# Side-chain changes in a minibinder against a Caudoviricetes DNA endonuclease

The target was a DNA endonuclease, or possibly one domain of it, from unclassified Caudoviricetes.

Target sequence: MIEQWRYLYYQGVLSDTYEVSSFGNIRNAKSKKLLKPQYTGYAHVRINHNGRVQNIRLHRAVASTFLRKLDTDSVVNHINNDKTDNRVCNLEWISQAMNVRNSLMTRGILNEETI

Starting binder sequence: MSEESEEEELRRRLLEMKPDYEEELKGYVKKFKKTLEKYLKAVKEGDKKGAKKYYEQLNAIVGLYQEAASEYAQILAGLQ

The two are predicted to dock like this:
């Protein structure tokens, strides 16, 4: 697999300053200088994004930039359970819509055909 | 794959993520406590640059905690 770079897309805003890679790296788009993450829990970096200096957790940044996100998706999972492995192929969005849908189906309000 | 199998798989993934989020939240609390000590020492010693630096780090840790805690709540809701 060849490392692919895209401008960071996060919280509905496309960065003009930072890029994230399919391997879980983040860099300044002009200088190509890699940012070094901190590892309190999940890997994160502090950057100016959407006019605000903030900490961004890398697994969420990679998933947001490379993967289609449904409105019901809320959490990013590491498929191999190694939270240091932020390659896009190891990331997935987790949806909460199944729990709501399942509750409505159990109560007879909704069935599979109505969706 | 059946909807029942998909629901079981989702539940299993959420159960696997739960302890990772608990560890993350505990880590942010520990980092906050350590950084607070540095902040208070800088204030006591009149180190204005250090105090500003540690205050900014404390705010950054709160942001990480708030985001992780919100996601943890979503994981718990998905396990009900």
């Amino acid at each position: 697999m060849i490392e692919q770079w895209r401008y960071l897309y996060y919280q509905g805003v496309l960065s003009d300053t930072y890029e994230v890679s399919s391997f879980g790296n983040i860099r300044n788009a002009k200088s190509k200088k890699l940012l070094k993450p901190q590892y309190t829990g999940y890997a994160h970096v502090r950057i100016n994004h959407n006019g605000r200096v903030q900490n961004i957790r890398l697994h969420r940044a990679v998933a947001s930039t490379f993967l289609r996100k449904l409105d019901t998706d809320s959490v990013v999972n590491h498929i191999n359970n190694d939270k240091t492995d932020n390659r896009v192929c190891n990331l997935e969005w987790i949806s909460q819509a199944m729990n709501v849908r399942n509750s409505l189906m159990t109560r007879g309000i909704l069935n599979e055909e109505t969706i | 794959m059946s909807e029942e199998s998909e629901e079981e798989e989702l539940r299993r993934r959420l159960l696997e993520m739960k302890p990772d989020y608990e560890e993350e939240l505990k880590g942010y609390v520990k980092k906050f406590k350590k950084t607070l000590e540095k902040y208070l020492k800088a204030v006591k010693e009149g180190d204005k640059k250090g105090a500003k630096k540690y205050y900014e780090q404390l705010n950054a840790i709160v942001g990480l905690y708030q985001e992780a805690a919100s996601e943890y709540a979503q994981i718990l809701a998905g396990l009900q």

All structures and outcomes here were computed, and none has been tested in the laboratory.

## The first half of helix 1

The first step, E3->L, left the modelled interaction about as strong as before. The binder's glutamate had formed a salt bridge with target R101, and leucine rested against that same arginine. Nonpolar contact could apparently stand in for the charge pair. The starting design remained the template, the best design so far and the basis for each new mutation.

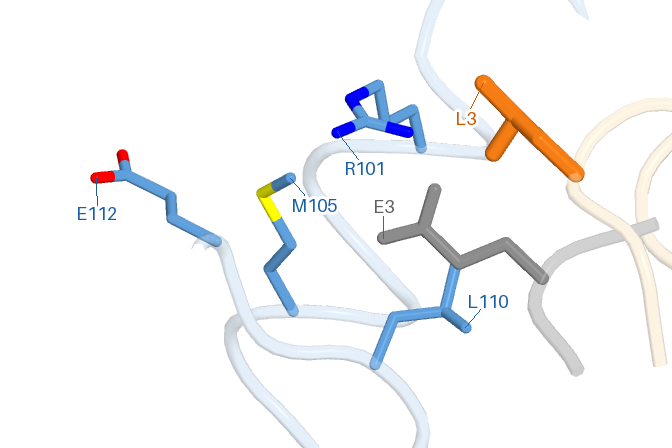
Binder E3->L near target R101 and M105, with the old side chain gray, the new one orange and target residues blue. Each close-up shows one of several predicted models, with close polar atoms joined by dashes; the discussion ignores those that don't recur across predictions.

E3->Q was also computed to be neutral. Glutamine lost the salt bridge and only grazed target N102, M105 and E112, while binder D20 gained contact with target K83. With two uncharged replacements tolerated, the charge at position 3 seemed dispensable.

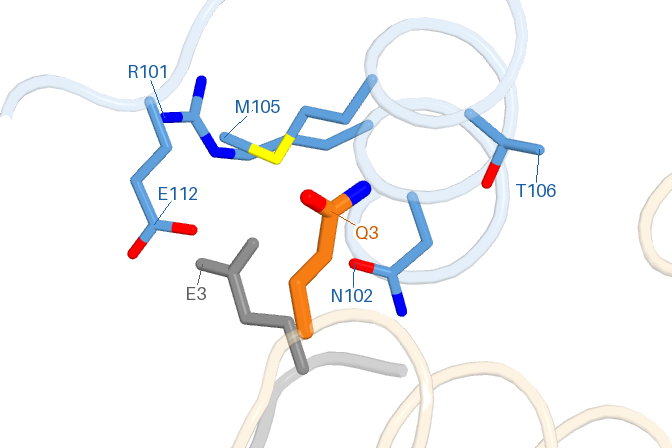
Binder E3->Q with target R101, N102, M105 and E112.

With M17->Y, the modelled interaction became much weaker. Methionine had lain against target V75 and N77, and the variant could not be placed reliably on the target. A rigid aromatic ring may have been unable to fit where the flexible chain had.

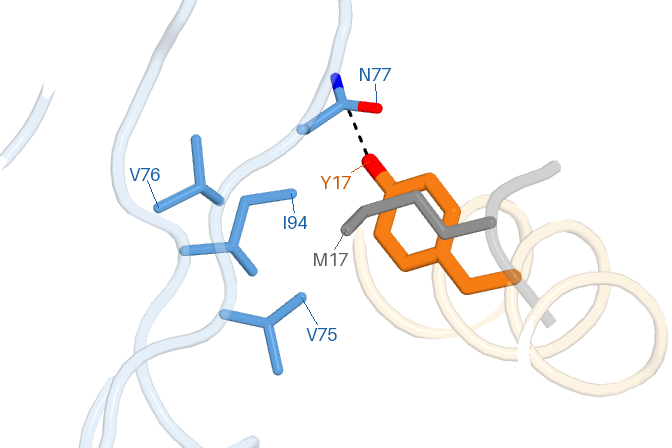
Binder M17->Y with target V75, V76, N77 and I94.

M17->T was computed to be unfavorable too, though less severely, and again gave no trustworthy arrangement. Short, branched threonine probably could not reach across target V75 and N77. Together, the two substitutions suggested that methionine's length and pliability both mattered, and M17 stayed.

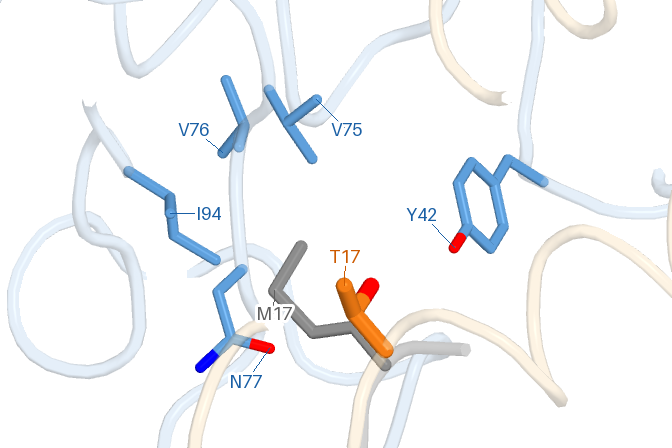
Binder M17->T with target Y42, V75, N77 and I94.

## Along helix 2

I61->V made no appreciable difference to the modelled interaction. Both side chains merely brushed target N55, so removing a methyl group presumably cost little. The template kept isoleucine.

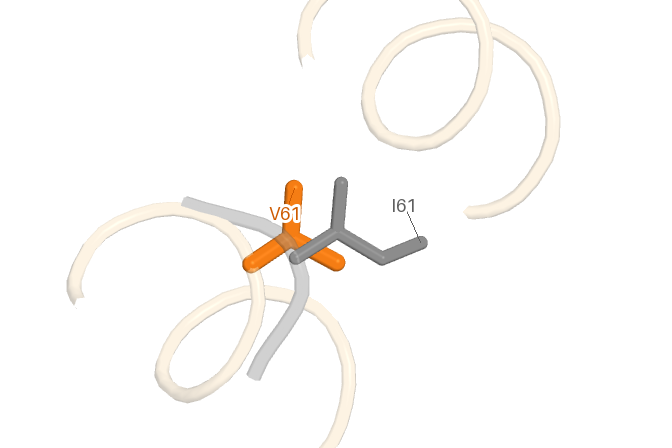
Binder I61->V, with no target residue near enough to be drawn.

The mutation E71->F was computed to be highly unfavorable. Glutamate had formed salt bridges with target R57 and R60 and also leaned against R60. No dependable placement emerged for the variant, but phenylalanine cannot make those bridges, and leaving two arginines without this acidic partner was a likely cause.

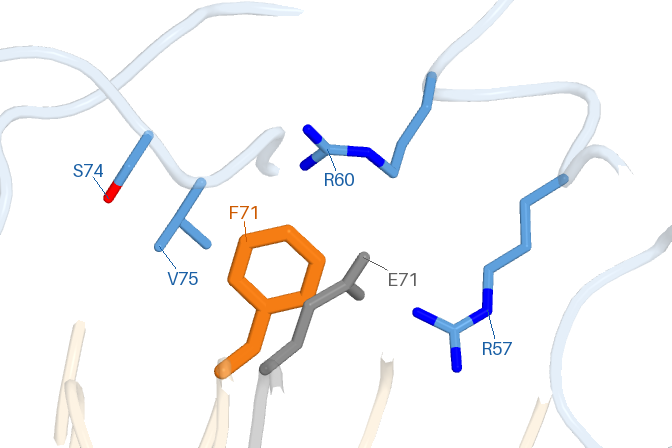
Binder E71->F with target R57, R60, S74 and V75.

## Charged positions on helix 1

After E16->N, the modelled interaction got stronger. Glutamate had hardly reached target N81, whereas asparagine settled against it. A shorter, neutral amide, able both to donate and to accept hydrogen bonds, plausibly made a better neighbor for another amide. This variant became the template.

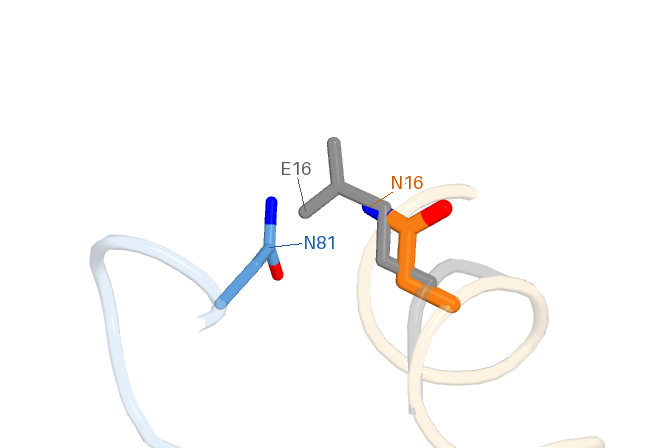
Binder E16->N with target N81.

E6->V left the predicted strength essentially unchanged. The glutamate had no lasting partner on the target, while valine met target L104 and L110. That hydrophobic match looked sensible, and the contacts did not explain why it brought no benefit. It was not carried forward.

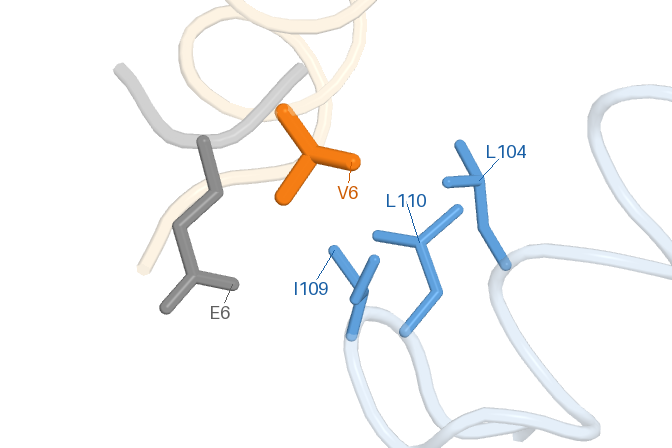
Binder E6->V with target L104, I109 and L110, the old binder superimposed on the new pose.

R13->K was computed to be favorable and joined N16 in the template. Arginine had pressed against target E92 and I94 while forming a salt bridge with E92. Lysine retained the bridge without that packing, and another salt bridge appeared between binder D20 and target K83. The slimmer cation may have let the helix settle so that both charge pairs could form.

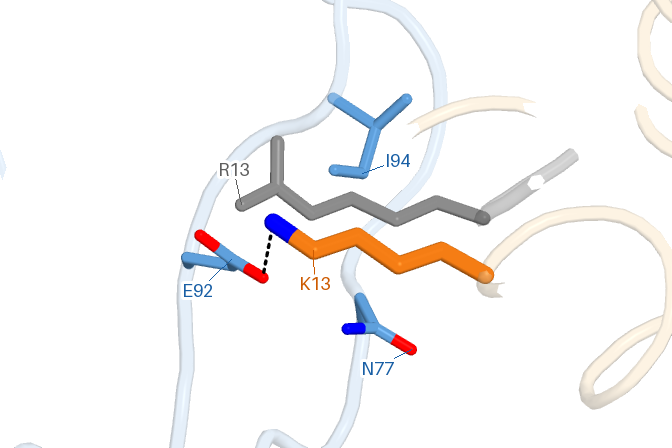
Binder R13->K with target N77, E92 and I94.

## The C-terminal stretch of helix 2

The modelled interaction held steady with Q74->A. Glutamine had rested on target Q96, and alanine only skimmed target S74 and Q96. That contact seemed to contribute little, but trimming it gained nothing, so Q74 remained.

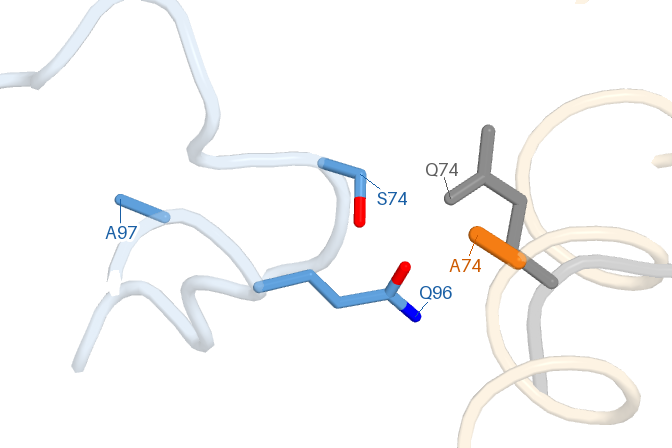
Binder Q74->A with target S74, Q96 and A97.

E67->D was likewise computed to be neutral and was not adopted. Glutamate had made a hydrogen bond to target Y10, contact with target R57, and salt bridges to target R57 and R60. Aspartate managed only glancing contact with target N55 and R57. Elsewhere, binder Q74 met target S74, and binder L64 lost target R57. The contacts did not explain this tolerance, a reminder that a well-connected residue is not always an essential one.

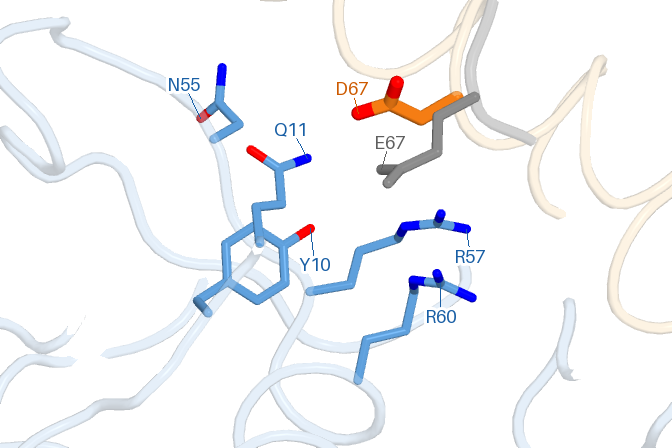
Binder E67->D with target Y10, N55, R57 and R60.

E67->W made the modelled interaction far weaker. The glutamate's polar network gave way to a complex too uncertain to interpret. Since aspartate had shed those bonds harmlessly, the likelier problem was tryptophan's bulk, or the complete removal of this negative charge near the target's arginines.

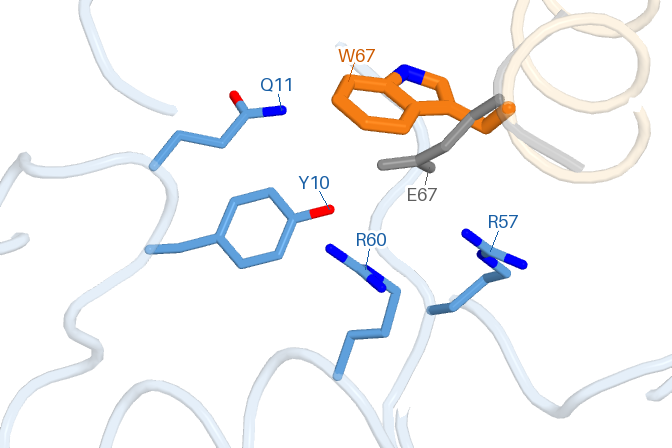
Binder E67->W with target Y10, Q11, R57 and R60.

The step A77->F had little computed effect. Alanine had faint contact with target A97, and phenylalanine had similarly faint contact with target N99. Binder E3 gained a salt bridge to target R101 and binder L10 reached target M98, without a net advantage. The template kept alanine.

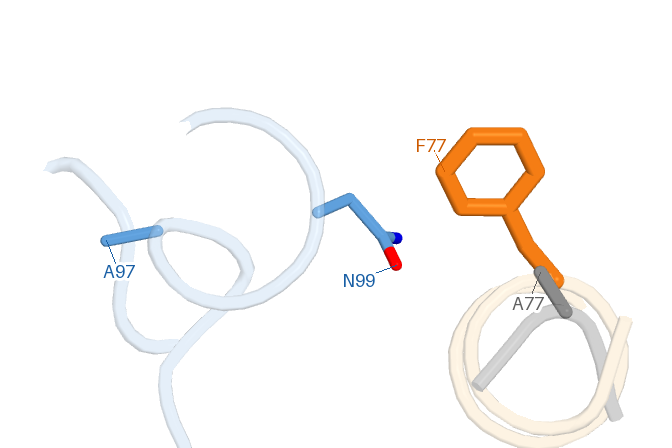
Binder A77->F with target A97 and N99.

## Across the two-helix face

E24->D, on helix 1, made the modelled interaction much stronger and entered the template. Glutamate had lain against the target's loop residues G41 and Y42 and formed a salt bridge with target R57. Aspartate stayed against G41, gave up the bridge and hydrogen-bonded to the backbone of Y42.

The effects spread across both helices. Binder A60 gained contact with target V53, while binder E23 lost its salt bridge to target K83, and binder Y28 and E67 stopped resting on target T40 and R57, respectively. Being one methylene shorter, aspartate may have placed its carboxylate at a better distance from the loop backbone, a fit worth more than the contacts surrendered.

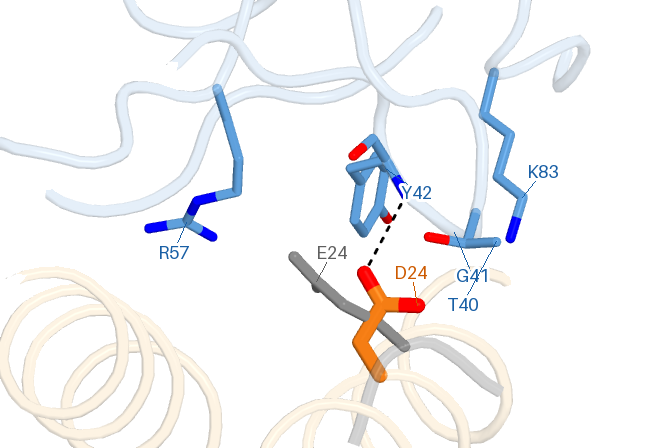
Binder E24->D with target T40, G41, Y42 and R57.

On helix 2, A60->L was computed to be unfavorable. Alanine had sat against target V53 and Q54, and leucine kept both while adding target R46. However, binder E56 lost its contact with V53, and binder Q57 its contact with R46. The larger side chain appeared to gain ground at its neighbors' expense, and A60 stayed.

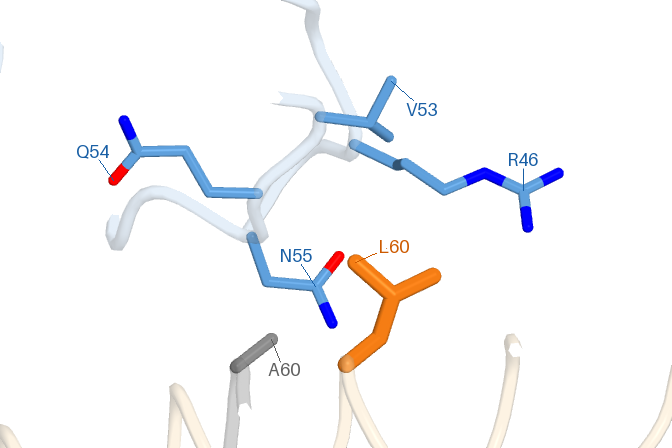
Binder A60->L with target R46, V53, Q54 and N55.

The modelled interaction also weakened with L64->D. Leucine had spanned target H44, N55 and R57. Aspartate still touched N55, hydrogen-bonded to its backbone and formed a salt bridge with target R46. Binder E23 and D24 made new contacts with target G41, as did binder Q74 with target S74, but binder K31, E56 and Q57 lost theirs with target Q38, V53 and R46. The added polar bonds probably could not repay the lost packing and the cost of stripping water from a carboxylate.

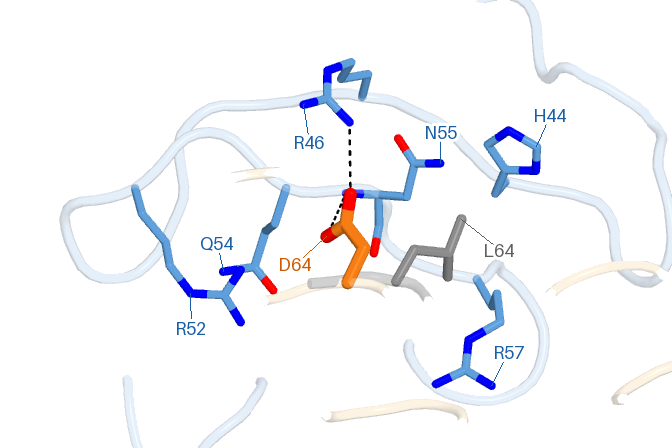
Binder L64->D with target H44, R46, N55 and R57.

A77->T was computed to be neither favorable nor unfavorable, and the template stood. Neither residue engaged the target consistently, although the backbone of binder A60 gained a hydrogen bond to target N55 and binder Q74 met target S74. As with phenylalanine, position 77 seemed too peripheral to matter.

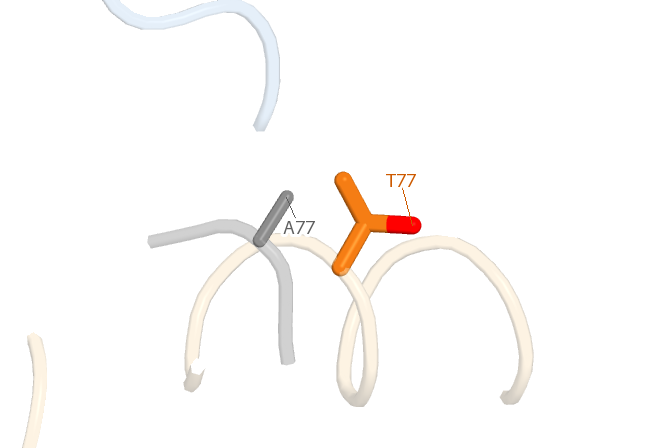
Binder A77->T, with no target residue close enough to be shown.

Back on helix 1, Y21->V weakened the modelled interaction sharply. Tyrosine had leaned on target Y42, which valine scarcely reached. Binder E23 regained its bridge to target K83, and binder D24 picked up packing with target Y42 and a bridge to target R57. Yet binder L10, A60 and I75 lost their hold on target I94, V53 and V75, respectively. Such scattered losses suggested that the aromatic ring helped seat the whole binder.

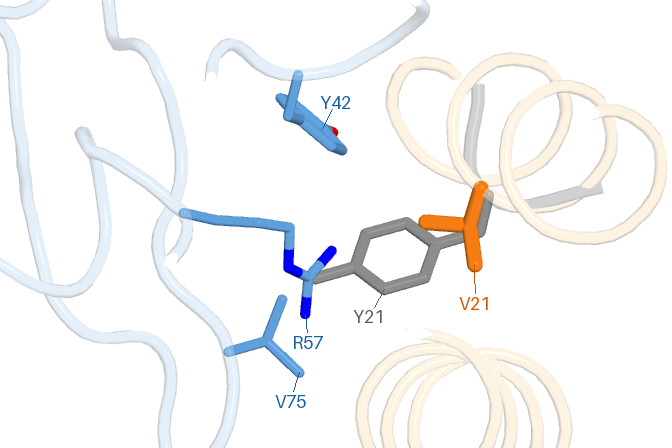
Binder Y21->V with target Y42, R57 and V75.

## The whole interface

The best design carried R13->K, E16->N and E24->D. Its interface was predicted with confidence, and its modelled interaction was much stronger than that of the starting binder.

Final binder sequence: MSEESEEEELRRKLLNMKPDYEEDLKGYVKKFKKTLEKYLKAVKEGDKKGAKKYYEQLNAIVGLYQEAASEYAQILAGLQ

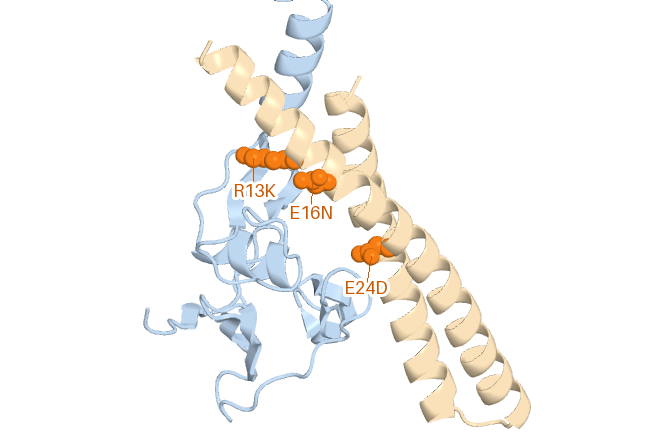
The final complex, with the target pale blue, the binder pale orange and the side chains that differ from the start as orange spheres.

On binder helix 1, the predictions favored flexible M17 against target V75 and N77, and aromatic Y21 against target Y42. Around these they preferred trimmer polar side chains: K13 paired with target E92, N16 hydrogen-bonded to target N81 and, above all, D24 bonded to the backbone of target Y42.

On helix 2, they favored small A60 beside target V53 and Q54, hydrophobic L64 across target H44, N55 and R57, and acidic E71 facing target R57 and R60. Either acid served at binder position 67, while positions 3, 6, 61, 74 and 77 tolerated the changes tried. The predictions argued against aromatic residues at binder positions 17, 67 and 71, short branched ones at 17 and 21, extra bulk at 60 and a negative charge at 64.